Biochemist: The target is peptidylprolyl isomerase: MGVTVETLSPGDGVSFPRKGDTVQMHYVGTLKADGSKFDSSRDRNKPFVTQIGVGKVIRGWDEGVPQLSLGQKAILTCTPDYAYGAGGYPPVIPPNSTLCFEVELLKIN

The starting nanobody, numbered sequentially, is: QWQLVESGGGLVQAGGSLRLSCTASGRIFNTDYMGWYRQTAGNEREWVAFIGLGWKLIYADSVKGRFTISRDNAKNTVYLQMNSLKPEDTAVYYCARLNEHIAYRDNEDYWGQGTPVTVSS

In silico complex, binder last:
Amino acid sequence: MGVTVETLSPGDGVSFPRKGDTVQMHYVGTLKADGSKFDSSRDRNKPFVTQIGVGKVIRGWDEGVPQLSLGQKAILTCTPDYAYGAGGYPPVIPPNSTLCFEVELLKIN
Amino acid sequence: QWQLVESGGGLVQAGGSLRLSCTASGRIFNTDYMGWYRQTAGNEREWVAFIGLGWKLIYADSVKGRFTISRDNAKNTVYLQMNSLKPEDTAVYYCARLNEHIAYRDNEDYWGQGTPVTVSS
Repeated sequence: MGVTVETLSPGDGVSFPRKGDTVQMHYVGTLKADGSKFDSSRDRNKPFVTQIGVGKVIRGWDEGVPQLSLGQKAILTCTPDYAYGAGGYPPVIPPNSTLCFEVELLKIN
Repeated sequence: QWQLVESGGGLVQAGGSLRLSCTASGRIFNTDYMGWYRQTAGNEREWVAFIGLGWKLIYADSVKGRFTISRDNAKNTVYLQMNSLKPEDTAVYYCARLNEHIAYRDNEDYWGQGTPVTVSS
């Protein structure tokens, strides 16, 4: 299980993204090892928009975000192989990093 | 469309200094995930100094205290001041800008063509 989903606030429980859907979301990304923030759409005051399930984002999002219903807030915890693996994304993401994302699904299509 | 152009490399004696410049053609928006990497022959590029989220400055251990990264937003330019240079610092130095959305994989990072630095004994 390379991504886990911990609900912080429920969504509508019925509207889930499907493969190829465009989602709009907020996120705050942190390294699990020390809690440091590496990225945030909230700091930019601009939701992030992407197609989901099609390889445009890390695997942890492609598999984790479709488990969220519209309006849900959750923590996605992504193992290295569902993120940037042994290589990382230096210097932003160290090798073998587990990443935590606090996400909010704002819109589907 | 980004184009990054490095300058300032050259030959310098050990203990000397160089200042590298990287100028972006086009507009720089939002957070700056820009920095400097270097590459010796036959090896992968390694990061050296970087401007991360919230403009935090990050340095590789091998250059801490000797190198300083800075930026001039009005000129779309990032600088690397390299002091107390050692022969081990000999490399091609590249300026790069990473994707501002770290989870997003569909965009490519932007890289300059590199500027050679040689530090002689």

Structural biologist: All structures and binding effects here are computed, not measured, and may be mistaken.

Biochemist: What does F50→H do in the binder's CDR2?

Structural biologist: It is predicted to be deleterious. F50 rests against target P91, a typical aromatic–proline pairing. The mutant has no reliably modelled pose, so histidine's contacts are unknown.

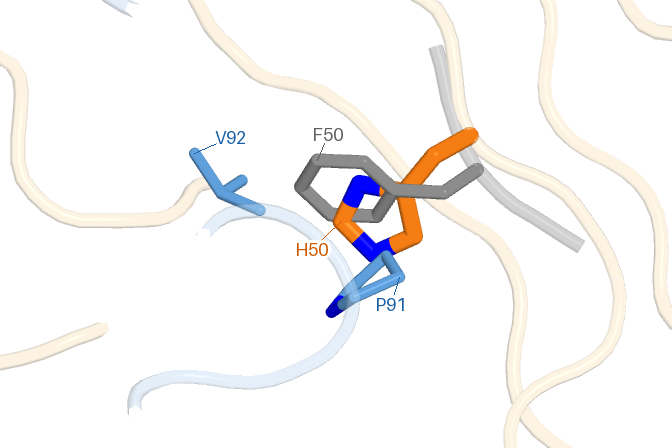
F50→H near target P91 and V92, with the old side chain gray, the new one orange and target residues blue. Here and below, any dashes link polar atoms that lie close in one sampled model; the text goes by what most predictions agree on, which may be fewer bonds.

Biochemist: And A103→V, in CDR3?

Structural biologist: Predicted binding is stronger, making this the current lead. Valine keeps alanine's contact with target W61 and backbone hydrogen bond to target I58. It also reaches target F48 and V57, and its backbone bonds to target Y84. The extra methyl groups probably fill spare hydrophobic space.

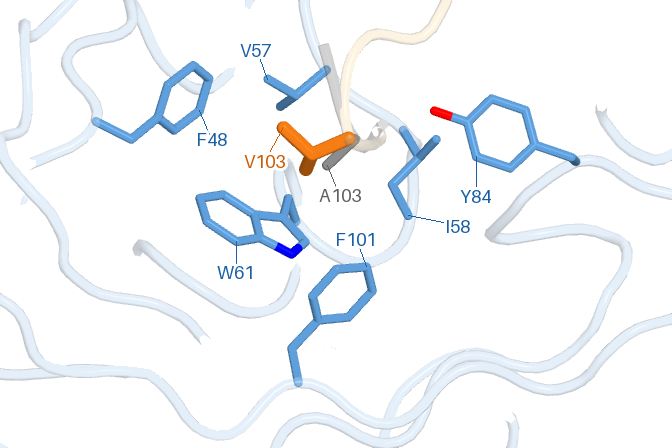
A103→V among target F48, V57, I58, W61 and Y84.

Biochemist: What about its neighbor, I102→L?

Structural biologist: That is predicted to be neutral, so isoleucine stays. Leucine loses target Y84 but still touches target F38, D39, Y89, V92 and I93. This largely nonpolar patch seems to accept either isomer.

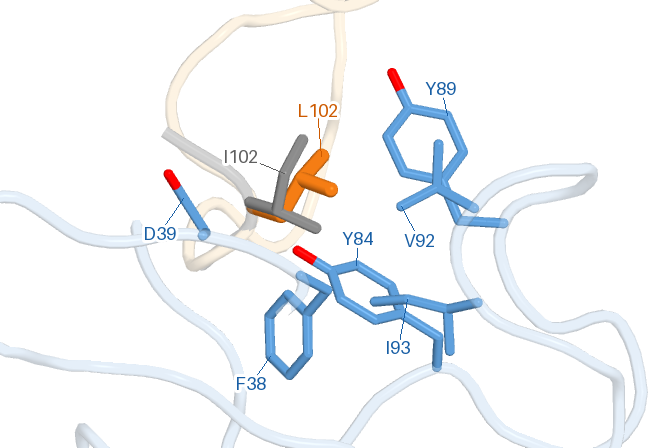
I102→L with target F38, D39, Y84, Y89, V92 and I93.

Biochemist: How does L98→G fare in CDR3?

Structural biologist: It is predicted to bind more weakly than the current lead. Leucine lies against target Y89, which glycine hardly reaches. Binder N107 and D109 also lose that ring, suggesting that leucine organizes the contacts around it.

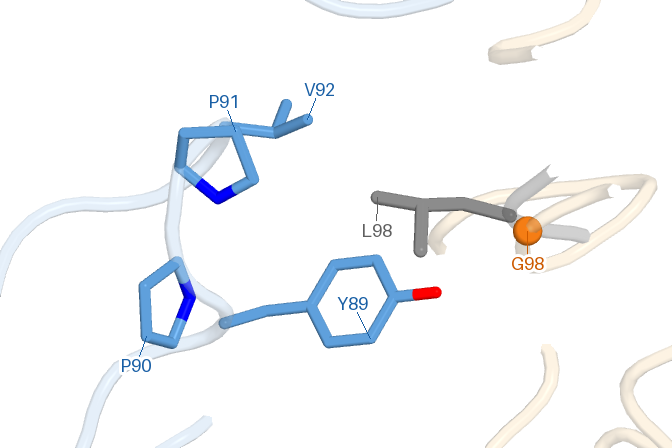
L98→G beside target Y89 through V92.

Biochemist: What happens with F50→Q?

Structural biologist: Predicted binding is much weaker. As with histidine, no dependable pose emerges. Both replacements are more polar than phenylalanine, so target P91 may prefer a nonpolar face.

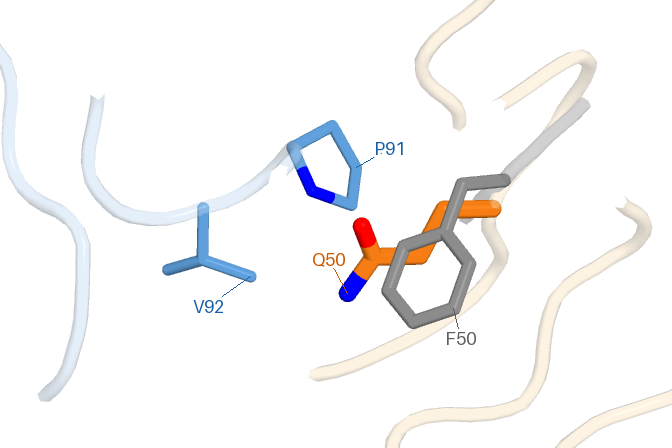
F50→Q near target P91 and V92.

Biochemist: And V103→I?

Structural biologist: It is computed to be unfavorable. Isoleucine reaches target Y27 and F101, but gives up target V57 and the backbone bond to target Y84. The pocket appears to suit valine's size, between alanine and isoleucine.

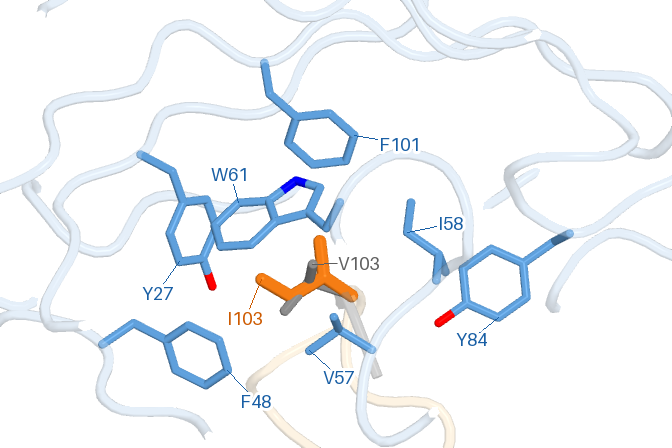
V103→I among target Y27, F48, V57, W61, Y84 and F101.

Biochemist: What does F29→D do in CDR1?

Structural biologist: It is predicted to be beneficial, and joins V103 in the current lead. Neither residue touches the target consistently, so the effect looks indirect. Binder D32 gains a salt bridge to target R44, binder Y33 meets target F38, and binder K56 bonds to target K37's backbone. Perhaps the loop settles differently.

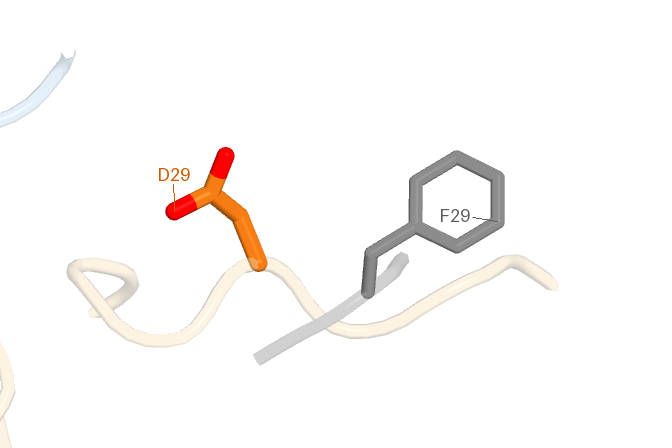
F29→D, with no target residue close enough to draw.

Biochemist: What about L98→V?

Structural biologist: That is predicted to be very harmful. Valine still touches target Y89. Binder H101 gains a hydrogen bond to target R44 while binder D32 loses its salt bridge there, but these shifts don't readily explain so large an effect.

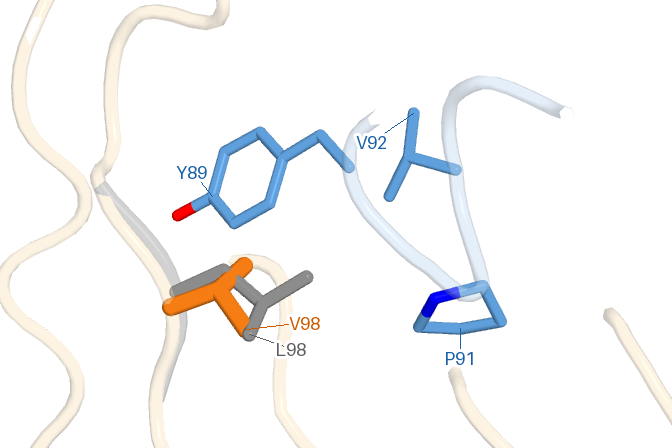
L98→V beside target Y89, P91 and V92.

Biochemist: And L53→V, in CDR2?

Structural biologist: Predicted binding is weaker. Leucine spans target K37, F38 and D39, whereas valine meets target D39 and D43. Target R44 gains a bond to binder T31's backbone but loses its salt bridge with binder D32. Leucine's longer reach probably suits this surface.

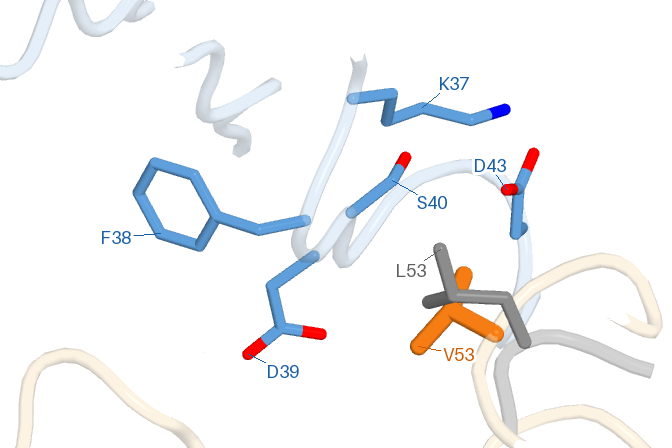
L53→V with target K37, F38, D39 and D43.

Biochemist: How does the binder's K56→P fare?

Structural biologist: It is computed to be highly unfavorable. This CDR2 lysine hydrogen-bonds to target K37's backbone, while proline makes no lasting contact. Binder T31 and D32 also lose their bonds to target R44, so proline's rigid backbone may disturb the neighboring loop too.

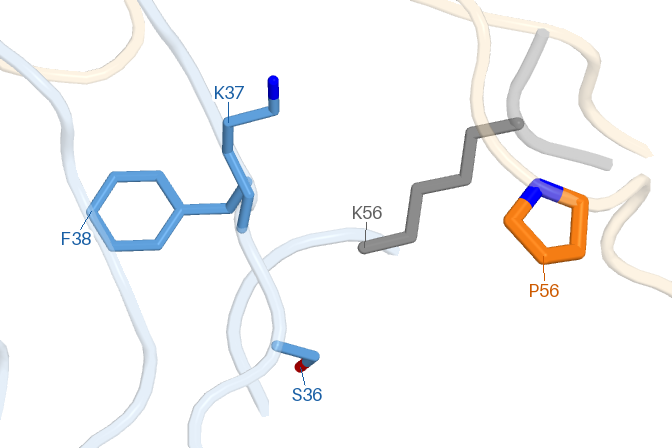
Binder K56→P near target S36, K37 and F38.

Biochemist: What about D109→I, in CDR3?

Structural biologist: The mutant is predicted to bind more tightly and becomes the current lead. Aspartate's hydrogen bond to target Y89 disappears, and isoleucine only grazes that ring. However, binder L98, V103 and Y104 gain contacts with target V92, Y27 and K56, respectively. Closer seating of CDR3 may outweigh the lost bond.

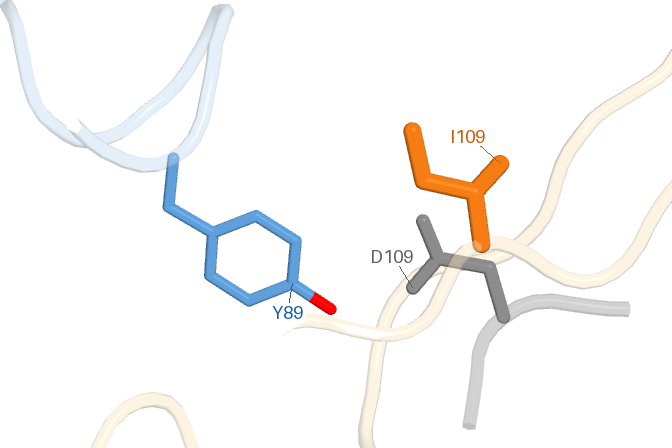
D109→I beside target Y89.

Biochemist: And Y33→V, in CDR1?

Structural biologist: That change is predicted to be deleterious. Tyrosine bonds to target F38's backbone and leans on target V92. Valine, shorter and without a hydroxyl, loses the bond and scarcely reaches V92. Binder K56 also lets go of target K37.

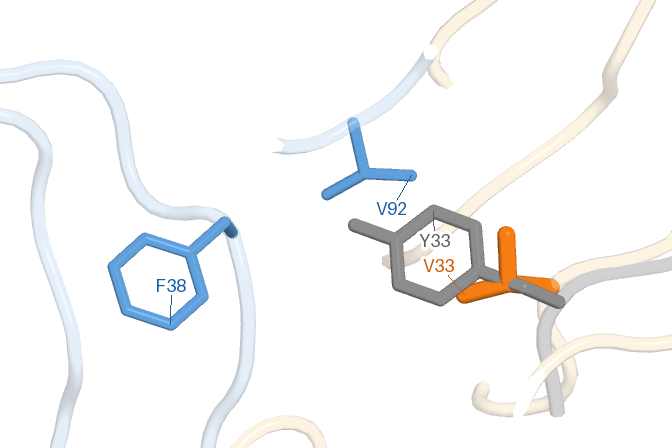
Y33→V with target F38 and V92.

Biochemist: What does T31→Y do in that loop?

Structural biologist: It is predicted to be harmless, with no clear gain, so threonine stays. Tyrosine loses threonine's hydrogen bond to target R44 but lies against target D43 and R44, while binder D29 gains a salt bridge to that arginine. The trades may cancel.

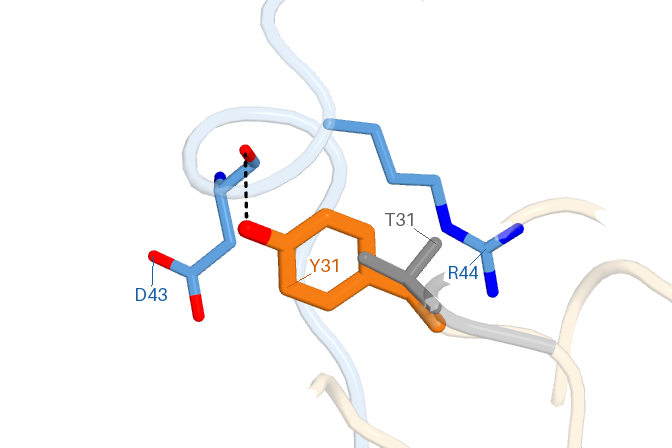
T31→Y beside target D43 and R44.

Biochemist: How about L98→I?

Structural biologist: Predicted binding is far weaker. Isoleucine keeps target Y89 but loses target V92, and binder V103 and Y104 lose contacts too. Like valine, it branches next to the backbone, which may fit poorly here, whereas glycine offers no side chain.

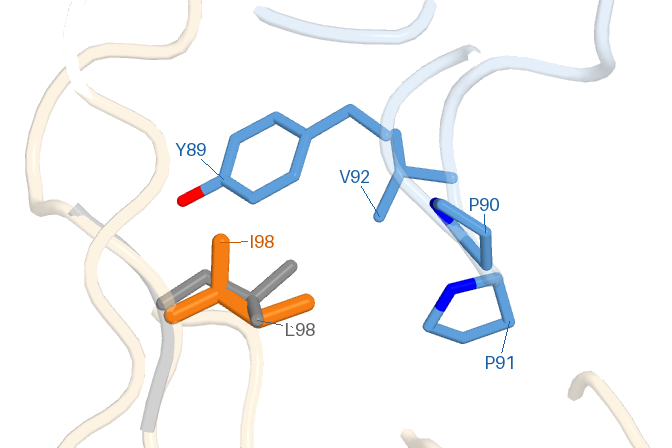
L98→I beside target Y89 through V92.

Biochemist: And I102→Y?

Structural biologist: It is predicted to be harmful. Tyrosine retains target F38, D39, Y89 and V92 but loses target Y84 and I93, and binder L98, V103 and Y104 shed contacts. A site that tolerates leucine may lack room for this ring.

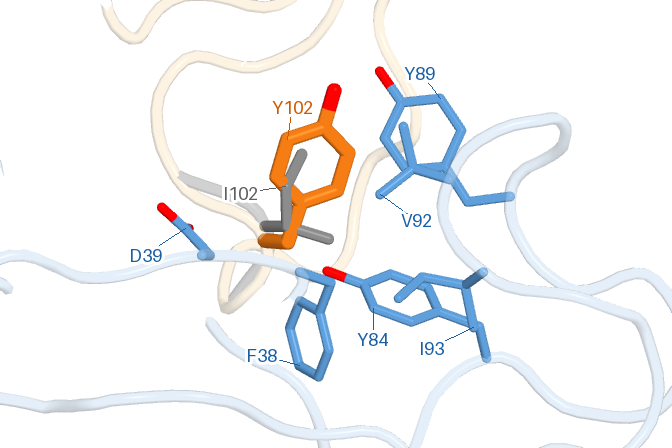
I102→Y with target F38, D39, Y84, Y89, V92 and I93.

Biochemist: What happens with D29→N?

Structural biologist: The predicted effect is neutral, and aspartate stays. Neither residue holds a target contact. The earlier gain here may therefore reflect replacing phenylalanine with something small and polar, rather than adding charge.

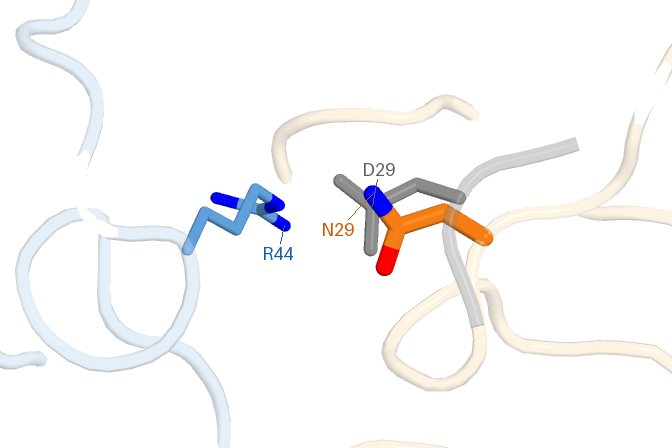
D29→N near target R44.

Biochemist: What about N99→L, in CDR3?

Structural biologist: It is computed to be unfavorable. The backbone bond to target Y89 survives, but leucine cannot make asparagine's side-chain bond to it, and binder Y104 loses target K56. New contacts from binder E100 and H101 to target R44 apparently don't compensate.

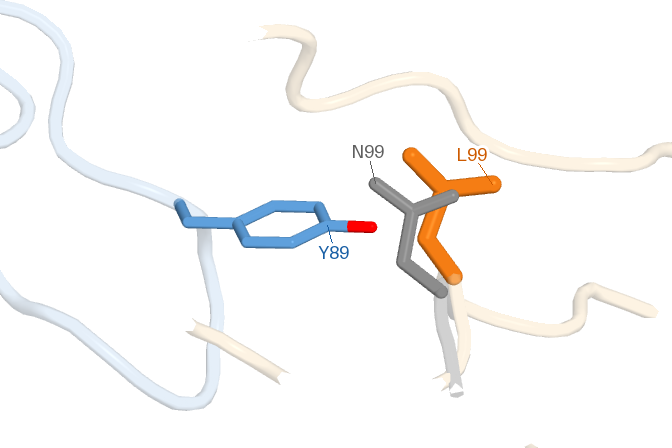
N99→L beside target Y89.

Biochemist: And Y104→R, in the same loop?

Structural biologist: This mutant is predicted to bind much more weakly. Arginine keeps the contact with target F48 and the backbone bond to target Y84, but loses target K56. Neighboring contacts rearrange, with binder L98 and V103 leaving target V92 and Y27. A positive charge may be unwelcome beside the target's lysine.

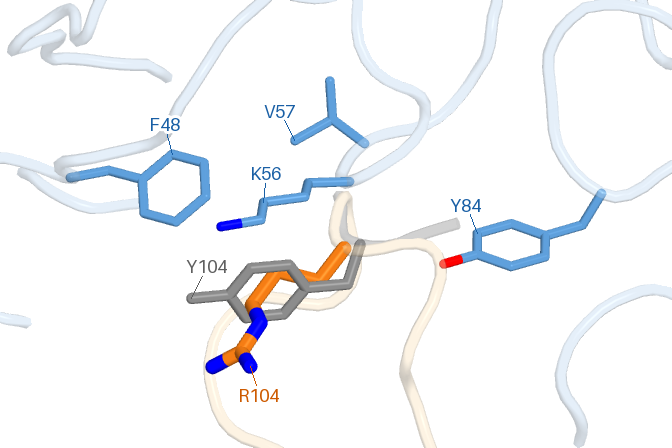
Y104→R among target F48, K56, V57 and Y84.

Biochemist: Which design comes out best overall?

Structural biologist: The one carrying A103→V, F29→D and D109→I, with predicted binding far stronger than the start's: QWQLVESGGGLVQAGGSLRLSCTASGRIDNTDYMGWYRQTAGNEREWVAFIGLGWKLIYADSVKGRFTISRDNAKNTVYLQMNSLKPEDTAVYYCARLNEHIVYRDNEIYWGQGTPVTVSS

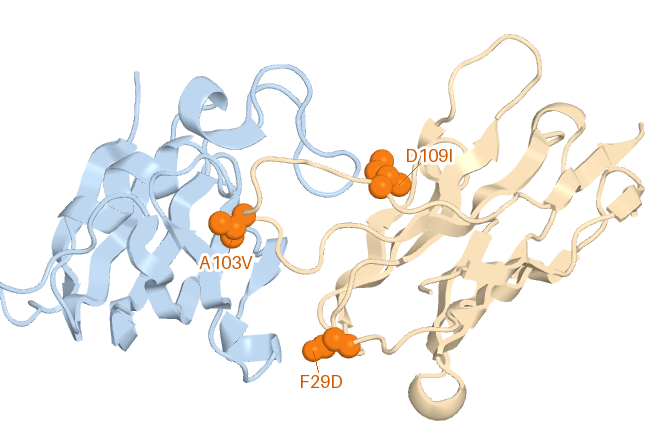
The final complex, with the target pale blue, the binder pale orange and the changed side chains as orange spheres.

Biochemist: So what does this target want from a binder?

Structural biologist: The predictions favor a closely fitted, largely hydrophobic CDR3. That means leucine at 98 against target Y89 and V92, isoleucine or leucine at 102, valine at 103 in the aromatic pocket, and tyrosine at 104. Asparagine at 99 supplies a hydrogen bond to target Y89, yet at 109 isoleucine is preferred to a hydrogen-bonding aspartate.

Around that core, they favor binder F50 against target P91, binder Y33, L53 and K56 along target K37 to D39, and a small polar residue at binder position 29.

In the binder, they argue against polar replacements at 50, glycine or branching next to the backbone at 98, and shortening 33 or 53 to valine. They also disfavor proline at 56, leucine at 99, extra bulk at 102 or 103, and arginine at 104.